Client: The target is a heavy-metal-associated domain-containing protein from Mucilaginibacter: MAASKTILFKTSMKCAGCVASVTPGLDALKEVRSWKADVSGAEKTLTVDAEETAIPIVVAVLEKVGFKAERIS

The starting binder is an antibody Fv: VH: QVQLQQSGAEVKKPGESLKISCEASGYDFTIYPIGWVRQMPGKGLEWMGIIDPGDSRTRYSPPFQGQVTITADRSITTAYLEWSSLKASDTAMYYCARAGLALTGGYLDPWGQGTLVTVSS VL: DIQMTQSPDSLAVSLGERATINCESSQTLVSSRSDDNLLAWYQQKPGQPPKLLISWASDRASGVPDRFSGSGSGTSFTLTISSLQAEDVAVYYCQQYHSSPVTFGQGTRLEIK

Predicted structure:
């Protein structure tokens, strides 16, 4: 059975305001079971619990509000 | 595979109406906007406008505002570009393309194969 | 609103040599939110639709050979082809997506010398 996985993205989000802007889009994705952004470090990350088929959709949600995202795991 | 398939070439006379189509496949049509680009013979690329199929909102580049209508039908994952009355100066290749940044357009990938529209008396 | 100017308008380069195409914008293309440069490059071969080469000023699109690279920031950007191949004969366009409406450069025609 295909189960959700932990998928890590590198992103261009800079701050909490950036995270706030992507929150409605990410929360609306039924393919995403949970997510967490970490913008405190040098590398800005988004961790997503979802099936791999959700990867393009997560990227699209971030890009739609102006942020780049790239899977790194 | 993500594809945009456009309707076939058109030969029309001035004053006739025309609606050309861009059928999307291989992705969730409601997530990405669809943009339209004109290329007149021997000329560069001109942005015409964009539609977000999720909410049907549109934005037009000023030269095309009021000159064309962009619509989408989510049930058949198809975007449309329509003229109510064609002019000879509408002779061009018309591309649809998938965009990424809401109504600002984003980078465009993929592109449809193009629809050649020839308007002559 | 944002004007995009490419240089040169046309260019002839010998096979295996470096080709350089410049693109200048009338306003900054840096996102105030992310510091990304909102600039893309396209290749258009005769009789074909344009094809995305580079997004975000420097990110190569999937399937694009690594001889293509994008660089620059702010208002000045460069597309470089490190070793020209015969199949690279095309018109190249830059495009900004920083502000509506989207605008393209006028295009640069690349030929084999």
């Amino acid at each position: 059975m295909a189960a959700s996985k932990t998928i890590l993205f590198k992103t261009s989000m800079k701050c909490a305001g950036c995270v706030a802007s992507v929150t409605p889009g990410l929360d609306a994705l039924k393919e995403v079971r949970s997510w967490k952004a970490d913008v405190s470090g040098a590398e800005k990350t988004l961790t997503v619990d979802a099936e791999e088929t959700a990867i393009p959709i997560v990227v699209a949600v971030l890009e739609k509000v102006g942020f780049k995202a790239e899977r790194i795991s | 595979q993500v594809q945009l398939q456009q309707s076939g070439a058109e030969v029309k006379k001035p004053g006739e109406s025309l609606k050309i189509s861009c059928e999307a496949s291989g992705y969730d049509f409601t997530i990405y906007p669809i943009g339209w680009v004109r290329q007149m013979p021997g000329k560069g690329l001109e942005w015409m406008g964009i539609i977000d199929p999720g909410d049907s909102r549109t934005r037009y580049s000023p030269p095309f505002q009021g000159q064309v209508t962009i619509t989408a039908d989510r049930s058949i994952t198809t975007a449309y570009l329509e003229w109510s009355s064609l002019k000879a100066s509408d002779t061009a290749m018309y591309y649809c393309a998938r965009a990424g940044l809401a109504l600002t357009g984003g980078y465009l990938d993929p592109w449809g194969q193009g629809t050649l529209v020839t308007v002559s008396s | 609103d944002i004007q995009m100017t490419q240089s040169p308008d046309s260019l002839a380069v010998s096979l295996g040599e470096r080709a350089t195409i410049n693109c200048e914008s009338s306003q900054t293309l840096v996102s105030s939110r992310s510091d990304d440069n909102l600039l893309a490059w396209y290749q258009q071969k005769p009789g074909q639709p344009p094809k995305l080469l580079i997004s975000w000023a420097s990110d190569r699109a999937s399937g694009v050979p690594d001889r293509f690279s994008g660089s620059g920031s702010g208002t000045s950007f460069t597309l470089t082809i490190s070793s020209l191949q015969a199949e690279d004969v095309a018109v190249y366009y830059c495009q900004q997506y920083h502000s509506s409406p989207v605008t393209f450069g006028q295009g640069t025609r690349l030929e084999i010398k």

Where do they meet?

Consultant: The heavy-chain loops sit against a helix bearing target A60, E63 and K64. The light-chain loops mainly cover target loop residues S12, K14, F67 and K68. Numbering runs sequentially along each chain, without an antibody scheme. All structures and binding outcomes here are computed, not measured.

Client: What does the first trial, light-chain D36->V in CDR-L1, do?

Consultant: It underperforms the starting design, our incumbent, by a wide margin in silico. Light-chain D36 hydrogen-bonds to target S12, which valine's side chain cannot do. The variant has no reliable pose, so blaming that lost bond is an inference.

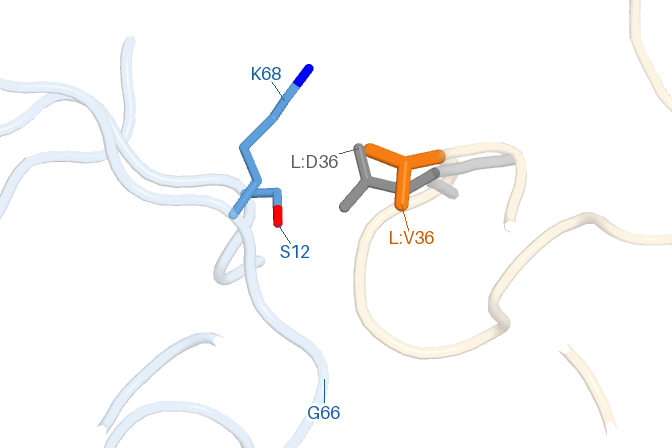
Light-chain D36->V is overlaid on the earlier pose, with the old side chain gray, the new one orange and target S12, G66 and K68 blue. Only one of the repeated predictions is pictured each time, with dashes for its possible hydrogen bonds; a bond that most other predictions lack is treated as absent in the text.

Client: And light-chain D36->R?

Consultant: It is predicted to destabilize the complex greatly. Arginine can form hydrogen bonds, but it is long and positive, and no dependable placement emerges. Taken with valine, this suggests that target S12 suits a short hydrogen-bond acceptor.

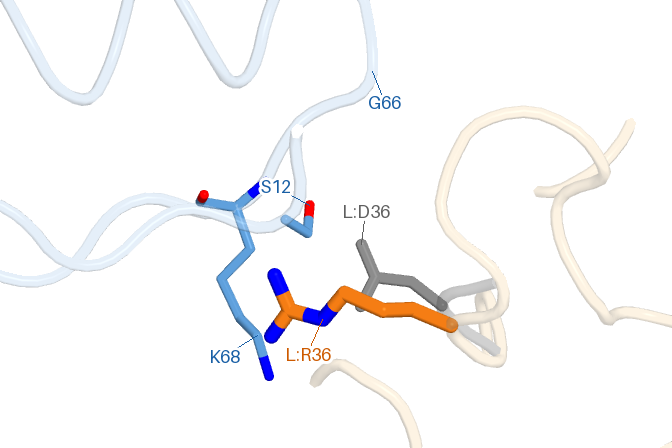
Light-chain D36->R is overlaid on the earlier pose beside target S12, G66 and K68.

Client: What about heavy-chain I31->W and L101->W with light-chain R33->E and S34->H?

Consultant: That design is far less likely to bind, by the model. In the incumbent, heavy-chain I31 in CDR-H1 makes a backbone hydrogen bond to target K64, and heavy-chain L101 in CDR-H3 rests against target K64 and G66. Light-chain R33 hydrogen-bonds to target S21 and the V65 backbone and touches F67, while light-chain S34 lies against target S12 and F67. The new contacts are uncertain; added bulk or the reversed charge could be responsible.

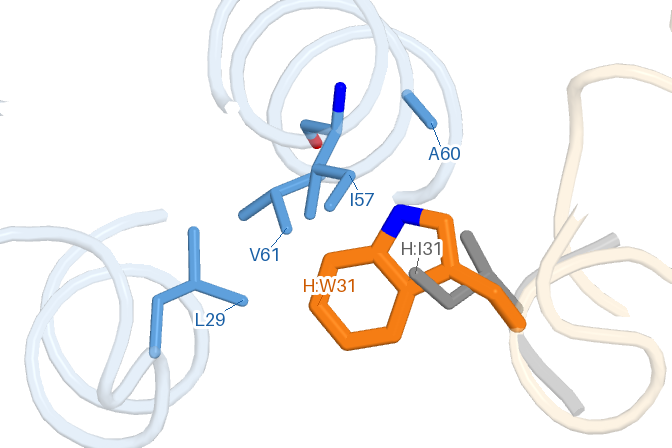
Heavy-chain I31->W is overlaid on the earlier pose near target L29, I57, A60 and V61.

Client: Suppose heavy-chain I31->W comes with just light-chain S34->Q.

Consultant: The pair underperforms badly in silico. Both side chains grow, one by the target helix and one by target S12 and F67. Crowding is plausible, but without a trustworthy pose I cannot assign it to either.

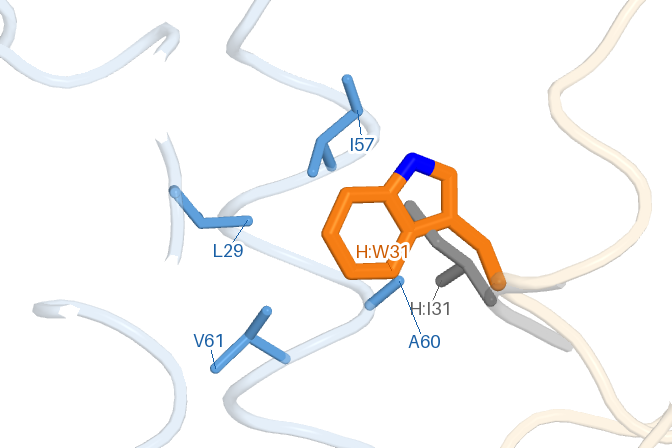
Heavy-chain I31->W appears on the earlier pose with target L29, I57, A60 and V61.

Client: How do heavy-chain L101->R and light-chain S34->T fare?

Consultant: By the model, binding becomes much less likely. Arginine brings positive charge where leucine touches target K64, and threonine adds a methyl group where serine meets target S12 and F67. Repulsion or a poor fit could follow, though the variant's arrangement is unresolved.

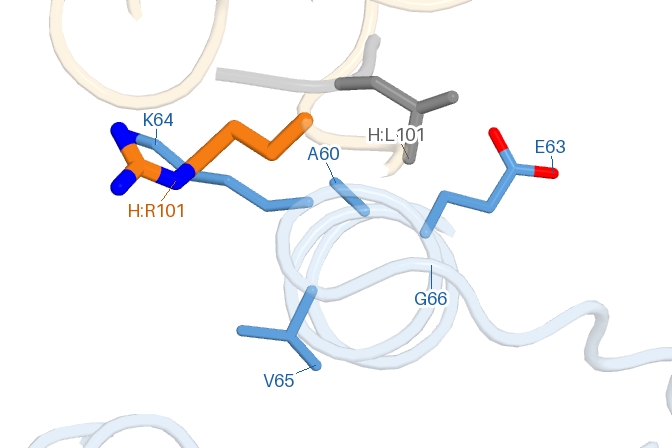
Heavy-chain L101->R is overlaid on the earlier pose among target A60, E63, K64, V65 and G66.

Client: What happens with heavy-chain A102->R alone?

Consultant: Strong destabilization of the complex is predicted. This CDR-H3 alanine nestles against target K64, and the arginine variant cannot be placed with confidence. A long, positive side chain probably fits poorly so near a lysine.

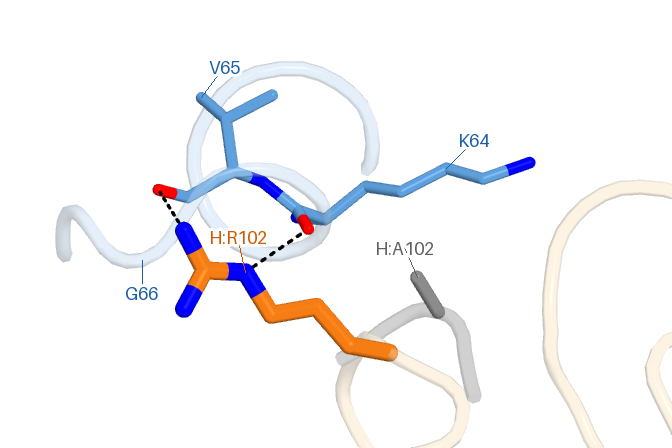
Heavy-chain A102->R is shown with target K64, V65 and G66.

Client: And heavy-chain I31->Q together with heavy-chain A102->Y?

Consultant: This trial underperforms the incumbent in silico. Both original residues contact target K64, and neither replacement has reliable contacts. Glutamine could in principle keep a backbone bond, whereas tyrosine needs much more room than alanine, but their effects cannot be separated.

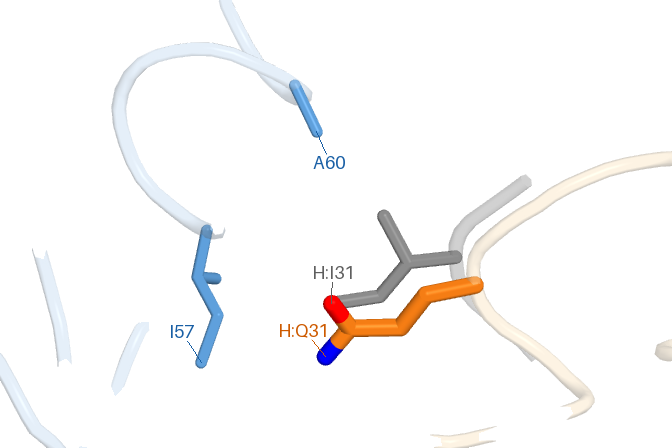
Heavy-chain I31->Q is shown near target I57 and A60.

Client: What does light-chain S34->G do?

Consultant: It makes the design far less likely to bind, by the model. Glycine removes the side chain lying against target S12 and F67, and no convincing pose remains. Lost packing or a looser CDR-L1 may explain it. Because this substitution comes alone, it points to the serine itself mattering.

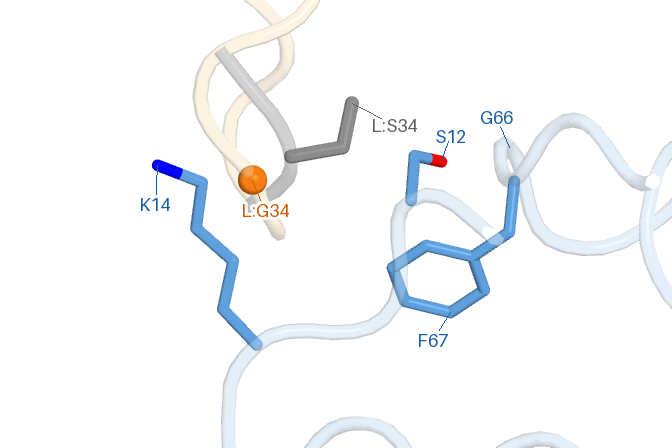
Light-chain S34->G is shown with target S12, K14, G66 and F67.

Client: How about its neighbor, light-chain D35->Y?

Consultant: That is predicted to destabilize the complex severely. The aspartate lies along target K14 and forms a salt bridge with it. Tyrosine's position is uncertain, but a neutral ring cannot supply that charge pairing, which is the likely cost.

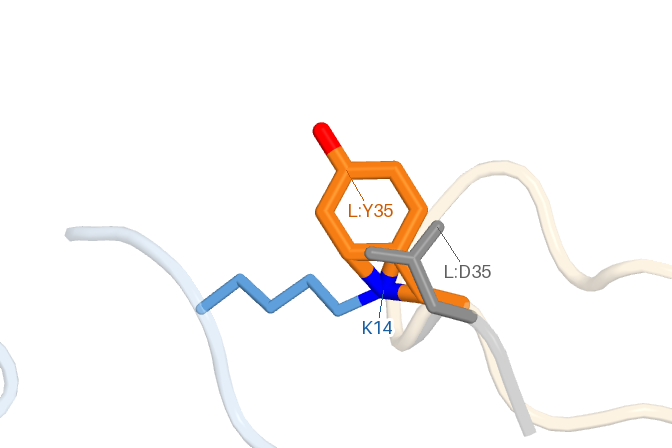
Light-chain D35->Y is shown beside target K14.

Client: What comes of heavy-chain I31->F with light-chain S34->T?

Consultant: The combination is less likely to bind, by the model. With no settled pose, I cannot tell whether the heavy-chain backbone bond to target K64 or the light-chain packing against target S12 and F67 survives. Both trials containing this threonine lose ground, making it a suspect, though neither isolates it.

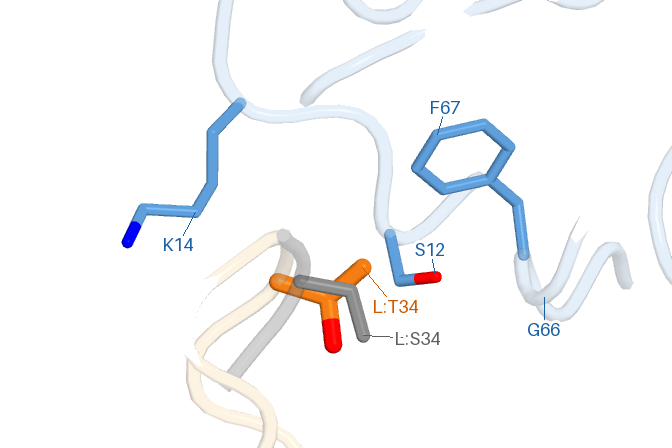
Light-chain S34->T is shown with target S12, K14, G66 and F67.

Client: And heavy-chain A102->V?

Consultant: It underperforms sharply in silico, so the starting design is still the incumbent. Valine is only modestly larger than the alanine against target K64, yet the variant has no credible placement. Since neutral valine and charged arginine both fare poorly, limited space is the simplest inference.

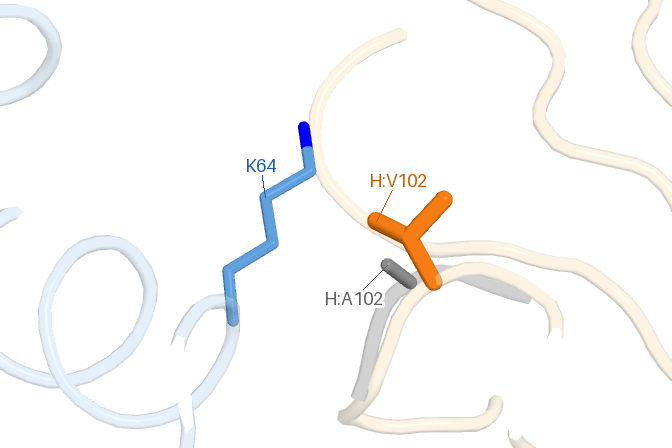
Heavy-chain A102->V is shown beside target K64.

Client: What about heavy-chain I31->F, Y32->F and L101->M with light-chain S58->D?

Consultant: This design greatly outperforms the start in silico and becomes the incumbent, carrying all four substitutions forward. Heavy-chain F31 keeps the backbone bond to target K64 and now spreads over target I57, A60, V61 and K64, a largely nonpolar surface suited to an aromatic ring. Heavy-chain F32 touches target A60 as tyrosine does, while heavy-chain M101 retains contact with target G66 but not K64.

In CDR-L2, light-chain D58 forms a salt bridge with target K68, where serine has no lasting contact. Light-chain W56 also gains a hydrogen bond to target E63, and light-chain D59 gains packing against target K68, although heavy-chain D52 loses its salt bridge to target K64. The ring and the new charge pair are plausible contributors, but no substitution earns the credit alone.

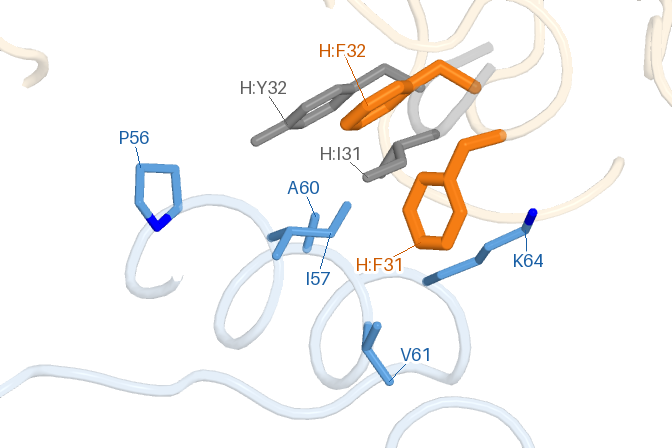
Heavy-chain I31->F and Y32->F are shown with target P56, I57, A60, V61 and K64.

Client: How do light-chain S34->P and D35->F compare with that incumbent?

Consultant: They are predicted to destabilize the complex substantially. Proline constrains the backbone where serine meets target S12 and F67, and phenylalanine cannot keep aspartate's salt bridge to target K14. No firm pose emerges, but the result echoes the earlier single substitutions at both positions.

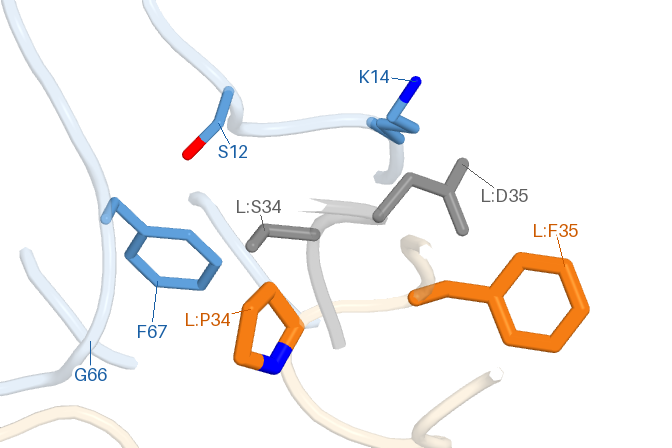
Light-chain S34->P and D35->F are shown with target S12, K14, G66 and F67.

Client: What does heavy-chain P33->D in CDR-H1 do?

Consultant: It is predicted to stabilize the complex, and it joins the incumbent. Neither proline nor aspartate holds a persistent contact with the target, so contacts do not explain the gain. Altered loop flexibility or distant attraction to the target's lysines is possible, but speculative.

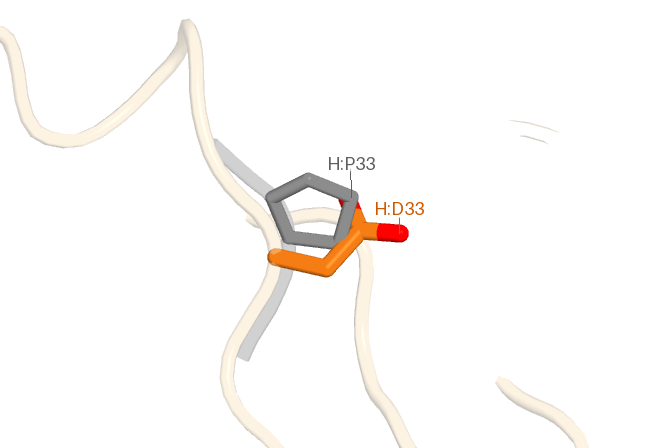
Heavy-chain P33->D is shown with no target residue near enough to draw.

Client: And heavy-chain F31->V and M101->V with light-chain S34->D and D59->E?

Consultant: By the model, that variant is much less likely to bind. Valine would probably cover less of target I57, A60 and V61 than heavy-chain F31 does, whereas heavy-chain M101 by now only grazes the target. The light-chain substitutions put a charge beside target S12 and F67 and lengthen the side chain resting on target K68. The new arrangement is uncertain, and any of them could contribute.

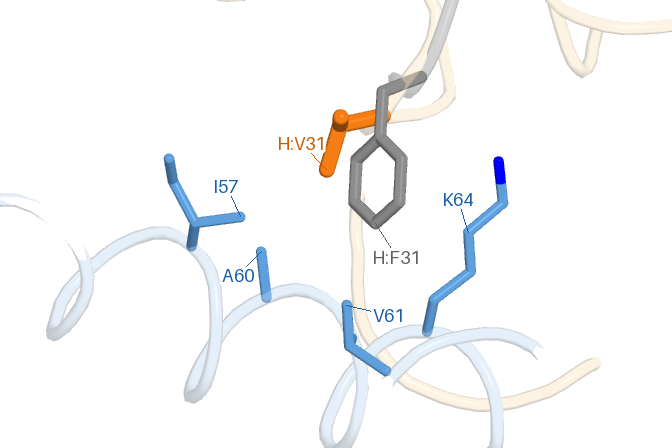
Heavy-chain F31->V is shown with target I57, A60, V61 and K64.

Client: What about heavy-chain L103->R with light-chain R33->Q?

Consultant: The pair outperforms the incumbent in silico, and both substitutions are kept. Light-chain Q33 preserves the hydrogen bond to the target V65 backbone and the contact with target F67, giving up the bond to target S21. Its amide can donate a hydrogen bond without arginine's charge. Heavy-chain position 103 in CDR-H3 has no consistent target contact before or after. The contacts do not account for the gain or show which substitution supplies it.

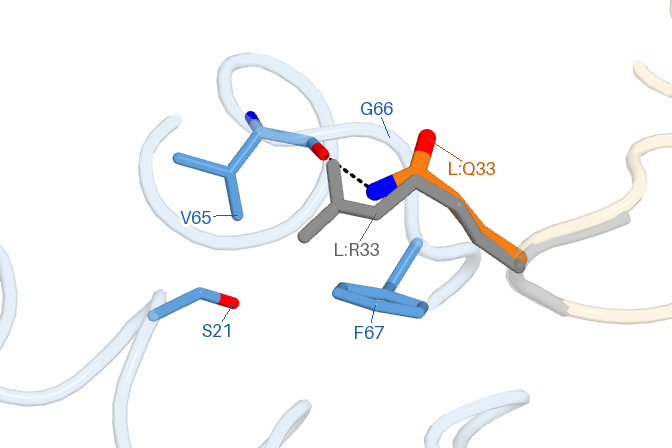
Light-chain R33->Q is shown with target S21, V65, G66 and F67.

Client: Which design is best overall?

Consultant: The incumbent from that trial, which is far more likely to bind than the start, by the model: VH: QVQLQQSGAEVKKPGESLKISCEASGYDFTFFDIGWVRQMPGKGLEWMGIIDPGDSRTRYSPPFQGQVTITADRSITTAYLEWSSLKASDTAMYYCARAGMARTGGYLDPWGQGTLVTVSS VL: DIQMTQSPDSLAVSLGERATINCESSQTLVSSQSDDNLLAWYQQKPGQPPKLLISWADDRASGVPDRFSGSGSGTSFTLTISSLQAEDVAVYYCQQYHSSPVTFGQGTRLEIK

It carries heavy-chain I31->F, Y32->F, P33->D, L101->M and L103->R, plus light-chain R33->Q and S58->D. Its interface is predicted with confidence.

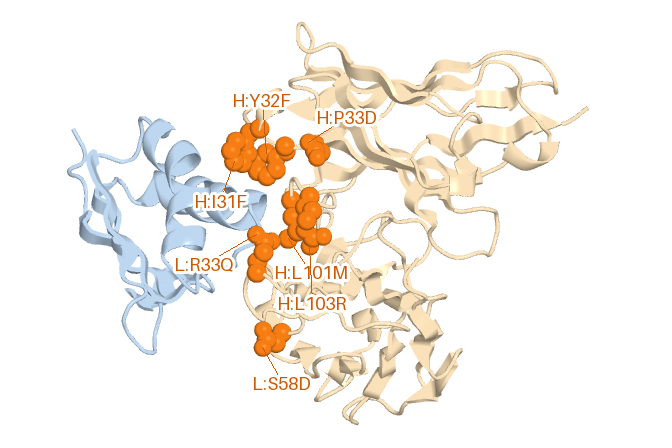
The whole final complex is shown with the target pale blue, the binder pale orange and side chains that differ from the start as orange spheres.

Client: So what does this target want from a binder?

Consultant: Along the helix, the predictions favor aromatic packing, with heavy-chain F31 over target I57, A60 and V61, and heavy-chain F32 against target A60. They favor small residues at target K64, where heavy-chain G100 and A102 both make backbone hydrogen bonds in the final design. Heavy-chain Y107 and light-chain W56, never varied, offer rings that both touch and hydrogen-bond to target E63.

Across the target loops, they favor short polar and acidic side chains: light-chain D35 for target K14, light-chain D36 for target S12, and light-chain D58 and D59 around target K68. Light-chain S34 fits against target S12 and F67, and light-chain position 33 suits a hydrogen-bond donor for the target V65 backbone.

The predictions argue against enlarging heavy-chain A102, removing the acids at light-chain D35 and D36, or replacing light-chain S34, although only glycine is tried there alone.